The target was an RNA polymerase sigma-70 region 2 domain-containing protein from Lachnospiraceae.

Target sequence: MEDQKIIALYFQRAETAITESKNKYSRLLLSISYGILKIMADAEECENDTYLKTWNAIPPKQPENLQAFLSKIVRNLSLDRYDSLHAEKRGGGEVPVVLEELSEVLPDKGAIPGESN

Starting minibinder sequence: SEEKERLRRELEELTEQLDEKMDRLEDREIEVMDGDSEDAEEELEELDEEFILASQIQKYLQQLFGMVGEMDPDDLRLLRRMMRYIRAYLDSQ

A model of the two together, with the target as the first chain:
Amino acid sequence: MEDQKIIALYFQRAETAITESKNKYSRLLLSISYGILKIMADAEECENDTYLKTWNAIPPKQPENLQAFLSKIVRNLSLDRYDSLHAEKRGGGEVPVVLEELSEVLPDKGAIPGESN
Amino acid sequence: SEEKERLRRELEELTEQLDEKMDRLEDREIEVMDGDSEDAEEELEELDEEFILASQIQKYLQQLFGMVGEMDPDDLRLLRRMMRYIRAYLDSQ
């Protein structure tokens, strides 16, 4: 089905909009979410939440690229889930501890010229 | 204080730049998916790693934003140093 027809179904409040979105995009959305989470059950939850958020956003939103719209939602959900799964490692401690944890995340600091204390 | 308010504004600016980077990563992902590149799987894995990294940095910046009021001069110096590292990272991307 053409994406603009799927978007029209969302505007009509036809639940087949979700069915058609899933038929067309489920494999893509699962691939995105699994690429981040590496856990299929969590990826499936993020996919399902993507359709629900889309249902609540259209209308009034009119995405020009439905694939990109869905991909952004599932990625943001997956990144939030990733952070939640790894939050036990992030301290809510003192500033120097938080700054050190951030420095451990940053890549290739050796490329910064003239860095000094 | 005036210095702390300046740092809060700079933290917000870096957070916005990370949002813009994530938007560019999304555009790049669409290009990889629409293309017929033999390197597509490798590029998508690299994009996933970049999304995770940008998201992690943003989470730390949000946390530090809430802590600025409690920072002593040594903390502020360390924060400014990290902000330079993040800006360099963003400029290299």

All structures and binding changes described here were predicted by computation, and none was measured.

## Variant 1: E29H

E29H scored above the starting design and became the incumbent. In binder helix 1, E29 had formed a salt bridge with target R75, whereas histidine only grazed R75 and I32. Binder E26 left target K72 and paired with R75 instead, and binder Q63 gained contact with target R90. The benefit may have come from this rearrangement more than from the histidine's own contacts.

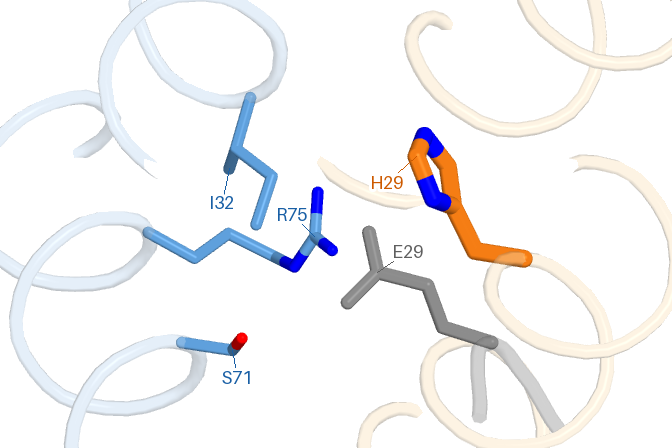
E29H with target I32, S71 and R75; in all close-ups the old side chain is gray, the new one orange and target residues blue. Dashes in these pictures mark polar contacts in a single prediction; the discussion ignores those that don't recur across predictions.

## Variant 2: M67Q

Predicted binding was far weaker with M67Q. The helix 2 methionine had rested against target E94, V95 and V98, but glutamine made no lasting contact. The pose shifted, and binder Y60 lost its hydrogen bond to target E101. A polar amide was probably a poor substitute for a greasy side chain beside these valines.

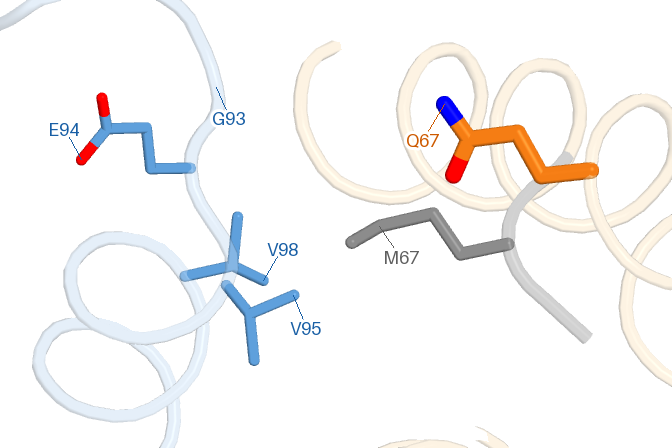
M67Q with target G93, E94, V95 and V98.

## Variant 3: F51W

The calculation disfavored F51W. Tryptophan kept this helix 2 position's contacts with target R75 and L79 and also reached I36. However, the salt bridge from binder E26 to R75 and the hydrogen bond from binder Y60 to target E101 were lost, suggesting that the larger ring fitted only at its neighbors' expense.

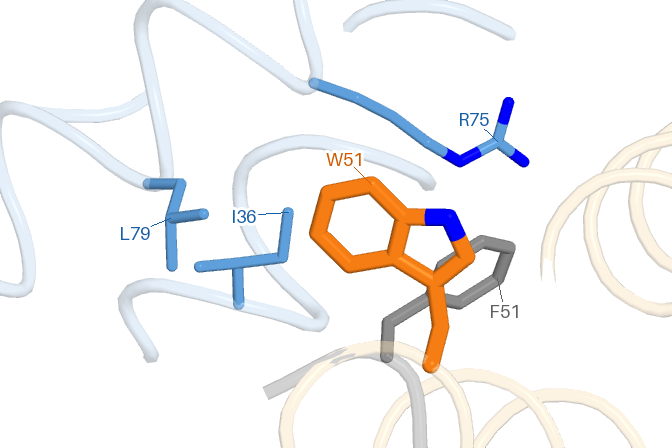
F51W with target I36, R75 and L79.

## Variant 4: A88L

A88L scored level with the incumbent and was not kept. Neither alanine nor leucine at this helix 3 position touched the target consistently, so the added hydrophobic bulk apparently had nothing to bury against.

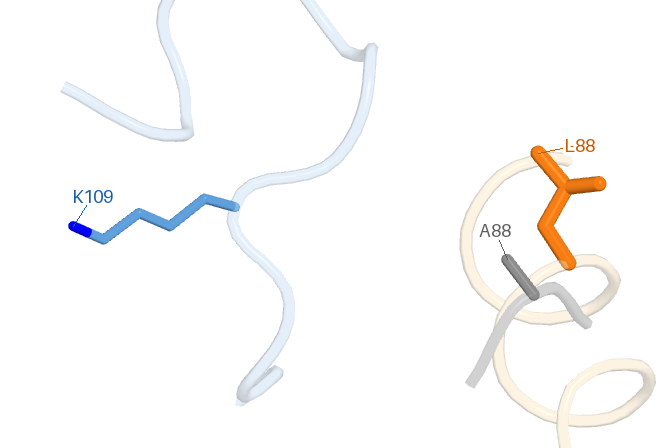
A88L with target K109.

## Variant 5: L64M

L64M was expected to hurt binding. Leucine in helix 2 had nestled against target V98 and L99, while methionine held neither, and the adjacent binder Q63 lost target R90 and V98. Since both side chains are hydrophobic, the branched shape of leucine seemed to matter.

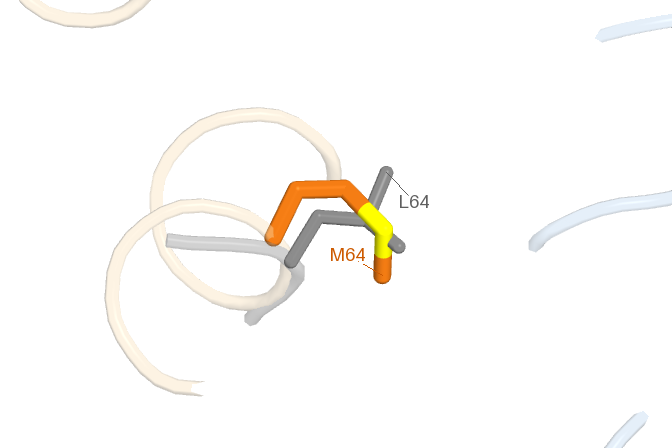
L64M, with the old binder laid onto the new pose and no target residue near enough to be drawn.

## Variant 6: E26R

E26R scored far below the incumbent. It removed the helix 1 salt bridge to target R75, and the binder could no longer be placed reliably, so no new contacts could be assigned. A positive charge facing the target's arginine plausibly turned attraction into repulsion.

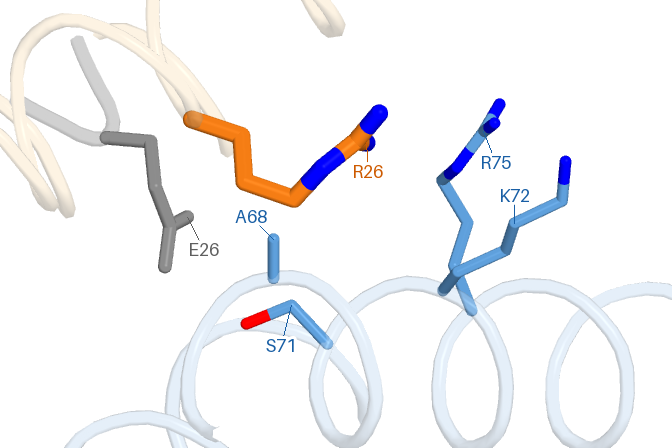
E26R with target A68, S71, K72 and R75.

## Variant 7: L79E

The calculation strongly disfavored L79E. Binder L79, in helix 3, had lain against target L99; glutamate lost that contact and merely brushed target V95. The pose moved, separating binder I57 from target L106 and binder Y60 from target E101. The likely cause was the cost of placing a charge against a nonpolar surface.

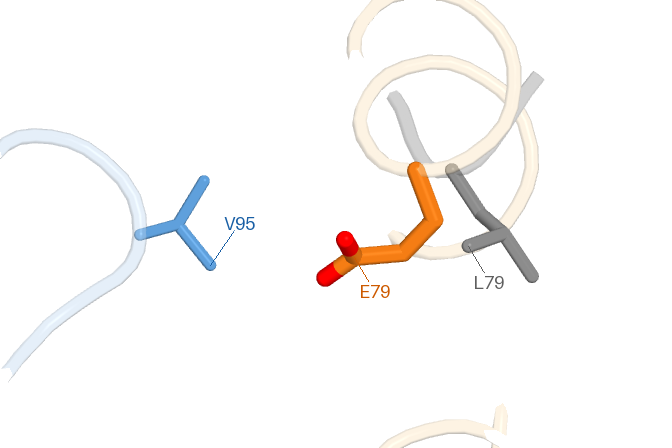
L79E with target V95, the old binder laid onto the new pose.

## Variant 8: M82L

Predicted binding was stronger with M82L, which joined E29H in the incumbent. Leucine retained the helix 3 methionine's contacts with target L102 and S103 and added L99, which binder D75 now touched as well. The compact, branched side chain probably fitted more snugly between the target's leucines.

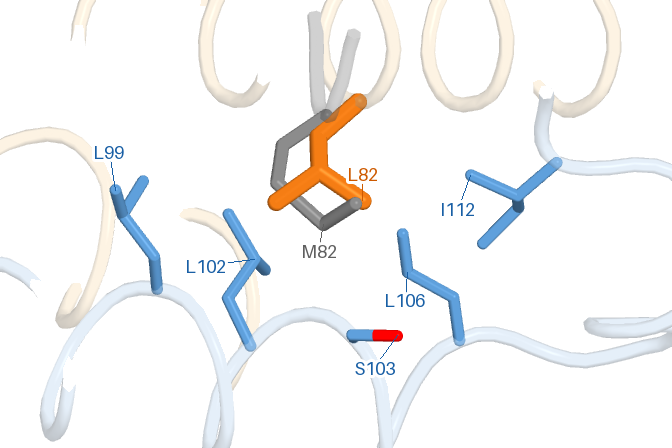
M82L with target L99, L102, S103, L106 and I112.

## Variant 9: Y85R

Y85R left predicted binding essentially unchanged, and the incumbent stood. Tyrosine in helix 3 had covered target L106, K109 and I112. Arginine kept the L106 contact and hydrogen-bonded to the S103 side chain and the backbone of S103 and L106. These polar bonds may simply have offset the lost packing.

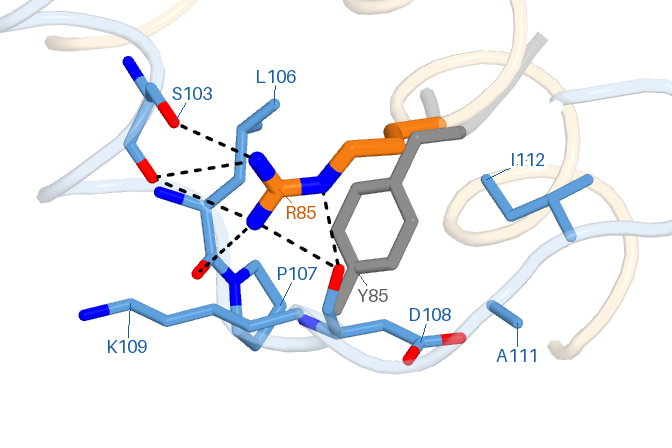
Y85R with target S103, L106, P107, D108, K109, A111 and I112.

## Variant 10: S55Q

S55Q scored below the incumbent. Like the serine in helix 2, glutamine touched target L79, and it added hydrogen bonds to that residue's backbone and to target D80. Binder D48, however, lost contact with target G35. The longer side chain may have nudged the helix away, and the new bonds did not compensate.

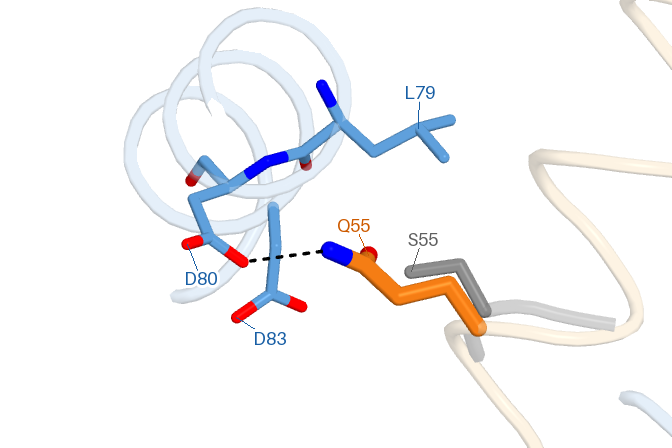
S55Q with target L79, D80 and D83.

## Variant 11: Y60W

Y60W weakened predicted binding. In helix 2, tyrosine had contacted target E101, L102 and V105 and formed a hydrogen bond with E101. Tryptophan preserved the packing and extended it to V98, but lacked the hydrogen bond. The tyrosine hydroxyl thus appeared more valuable than a larger ring.

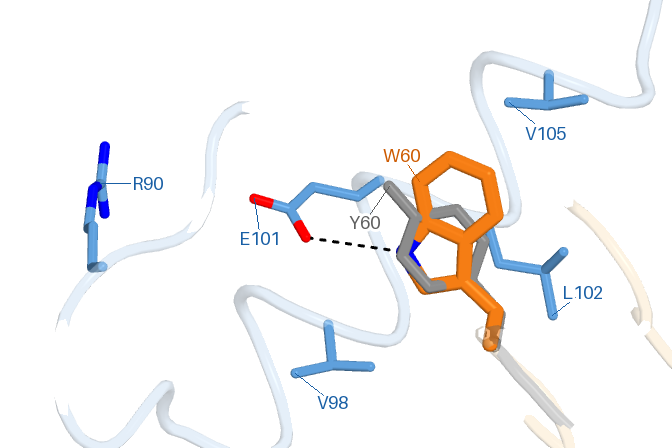
Y60W with target R90, V98, E101, L102 and V105.

## Variant 12: I30L

The calculation was indifferent to I30L, which was not adopted. Isoleucine in helix 1 had only skimmed target Q67, and leucine was similarly loose against Q67, A68 and S71. A salt bridge appeared elsewhere, between binder R81 and target E115, without a net benefit.

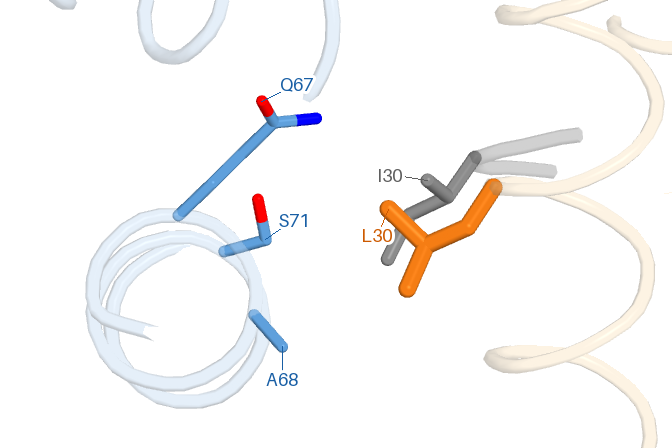
I30L with target Q67, A68 and S71.

## Variant 13: R81E

R81E was expected neither to help nor to hurt, and was set aside. The helix 3 arginine had no persistent target contact in the incumbent, and glutamate made only a glancing one with target P113. Charge reversal was presumably tolerated because the position lay at the fringe of the interface.

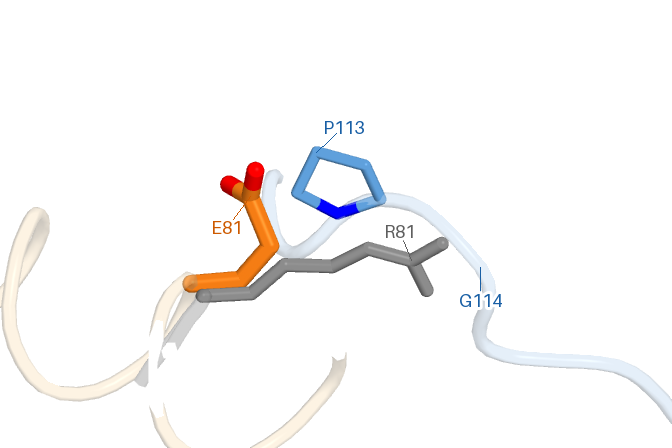
R81E with target P113 and G114.

## Variant 14: Y85L

With Y85L, predicted binding stayed about the same, so tyrosine remained. Leucine touched target L106 but gave up K109 and I112. Tyrosine, arginine and leucine had now performed alike and all reached L106, suggesting that the contacts farther along this target loop contributed little.

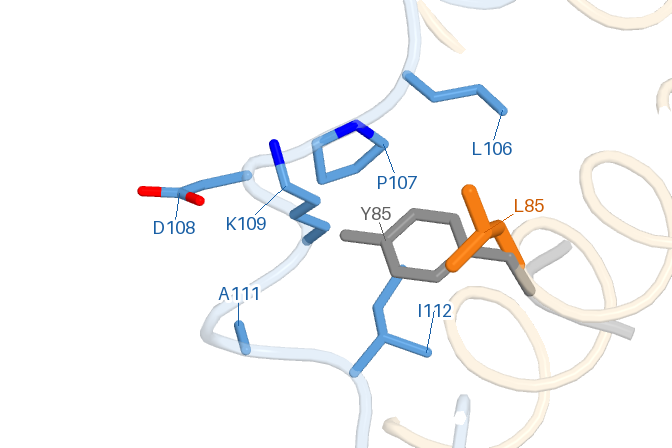
Y85L with target L106, P107, D108, K109, A111 and I112.

## Variant 15: E26S

E26S was disfavored by the calculation. Serine replaced the salt bridge to target R75 with a hydrogen bond, and binder H29 settled against target I32. The penalty was smaller than for E26R, consistent with a neutral residue weakening the attraction without introducing repulsion.

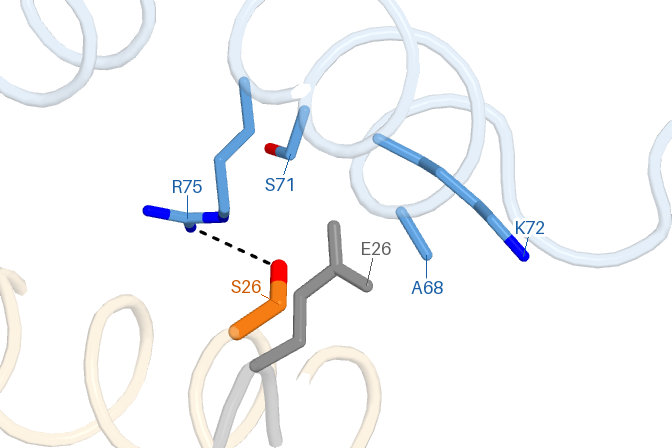
E26S with target A68, S71, K72 and R75.

## Variant 16: D48E

D48E scored far below the incumbent. Glutamate kept the helix 2 aspartate's contact with target G35 and added a salt bridge to target K38. Elsewhere, binder D23 paired with target R75, and binder L53 and Q56 reached target V105. These contacts did not explain the large penalty.

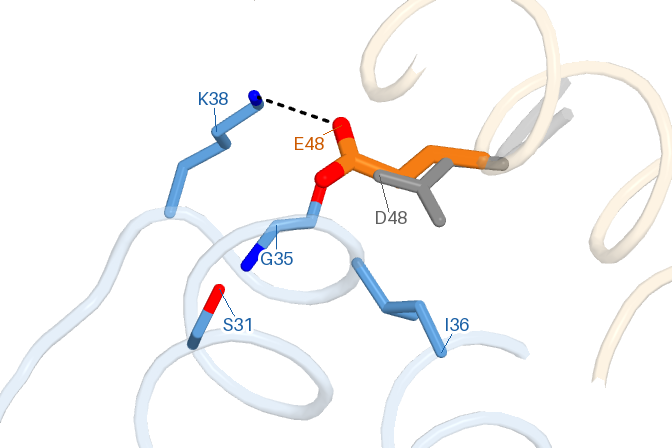
D48E with target S31, G35, I36 and K38.

## Variant 17: K59Y

K59Y was expected to hurt binding severely. Lysine in helix 2 had lain along target D83, which tyrosine scarcely reached. Binder Y60 also lost its hydrogen bond to target E101, and binder Q63 left target V98. A flexible, positive side chain probably suited this acidic site better than a bulky, neutral ring.

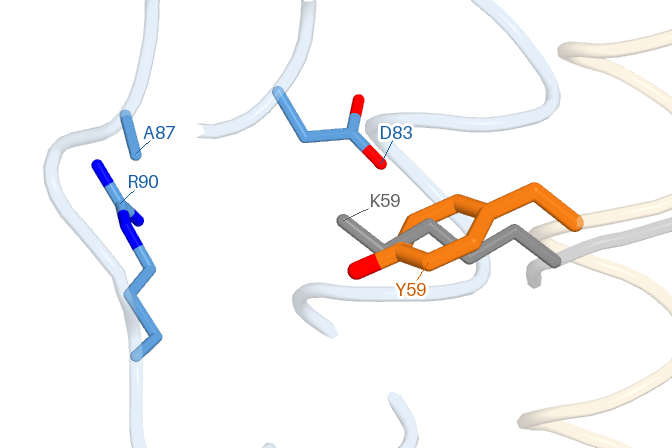
K59Y with target D83, A87 and R90.

## Variant 18: E26K

Predicted binding was much weaker with E26K. Lysine formed a salt bridge with target D80 in place of the glutamate's bridge to R75. Binder D23 lost its pairing with target K72, and binder S55 lost contact with target L79. As with arginine, a positive charge seemed incompatible with the incumbent's placement of helix 1.

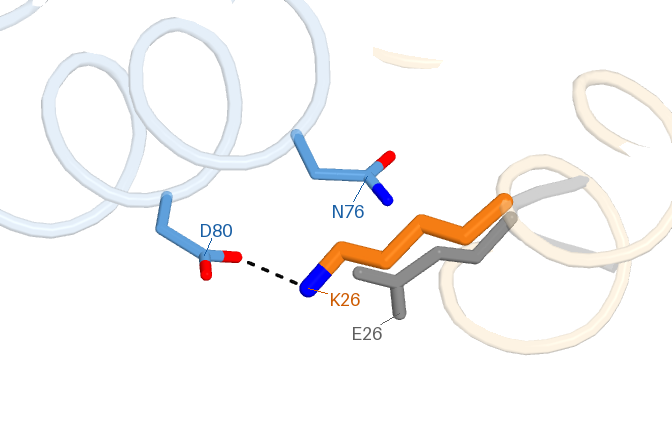
E26K with target N76 and D80, the old binder laid onto the new pose.

## Final design and target preferences

The best design overall carried E29H/M82L. It scored above the starting design, and its interface was predicted with confidence.

Final sequence: SEEKERLRRELEELTEQLDEKMDRLEDRHIEVMDGDSEDAEEELEELDEEFILASQIQKYLQQLFGMVGEMDPDDLRLLRRLMRYIRAYLDSQ

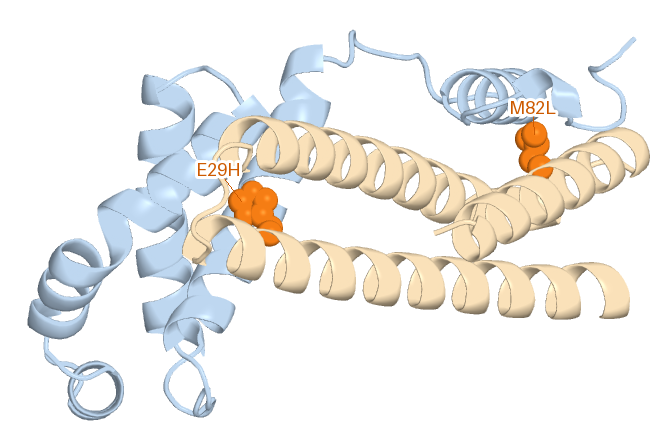
The final complex, with the target pale blue, the binder pale orange and the side chains that differ from the start as orange spheres.

The predictions favored well-fitted hydrophobic side chains along the target stretch from V95 to L106. These were methionine at binder position 67, against target V95 and V98, and leucines at binder positions 64, 79 and 82, around target L99. Polar or charged replacements at 67 and 79 were strongly disfavored. Shape also mattered, as leucine outscored methionine at both 64 and 82. Binder Y60 supplied both packing and a hydrogen bond to target E101.

Near target K72 and R75, the calculation preferred an acid at binder position 26 and strongly penalized a base, while histidine was favored over glutamate at 29. In helix 2, it preferred phenylalanine at 51 against target R75 and L79, a small serine at 55, the short aspartate at 48 beside target G35, and lysine at 59 by target D83.

Binder positions 30, 81, 85 and 88 tolerated the substitutions tried but offered no predicted gain. The predictions argued against enlarging side chains at 48, 51, 55 and 60 to reach more of the target, since each such variant added contacts and still scored below the incumbent.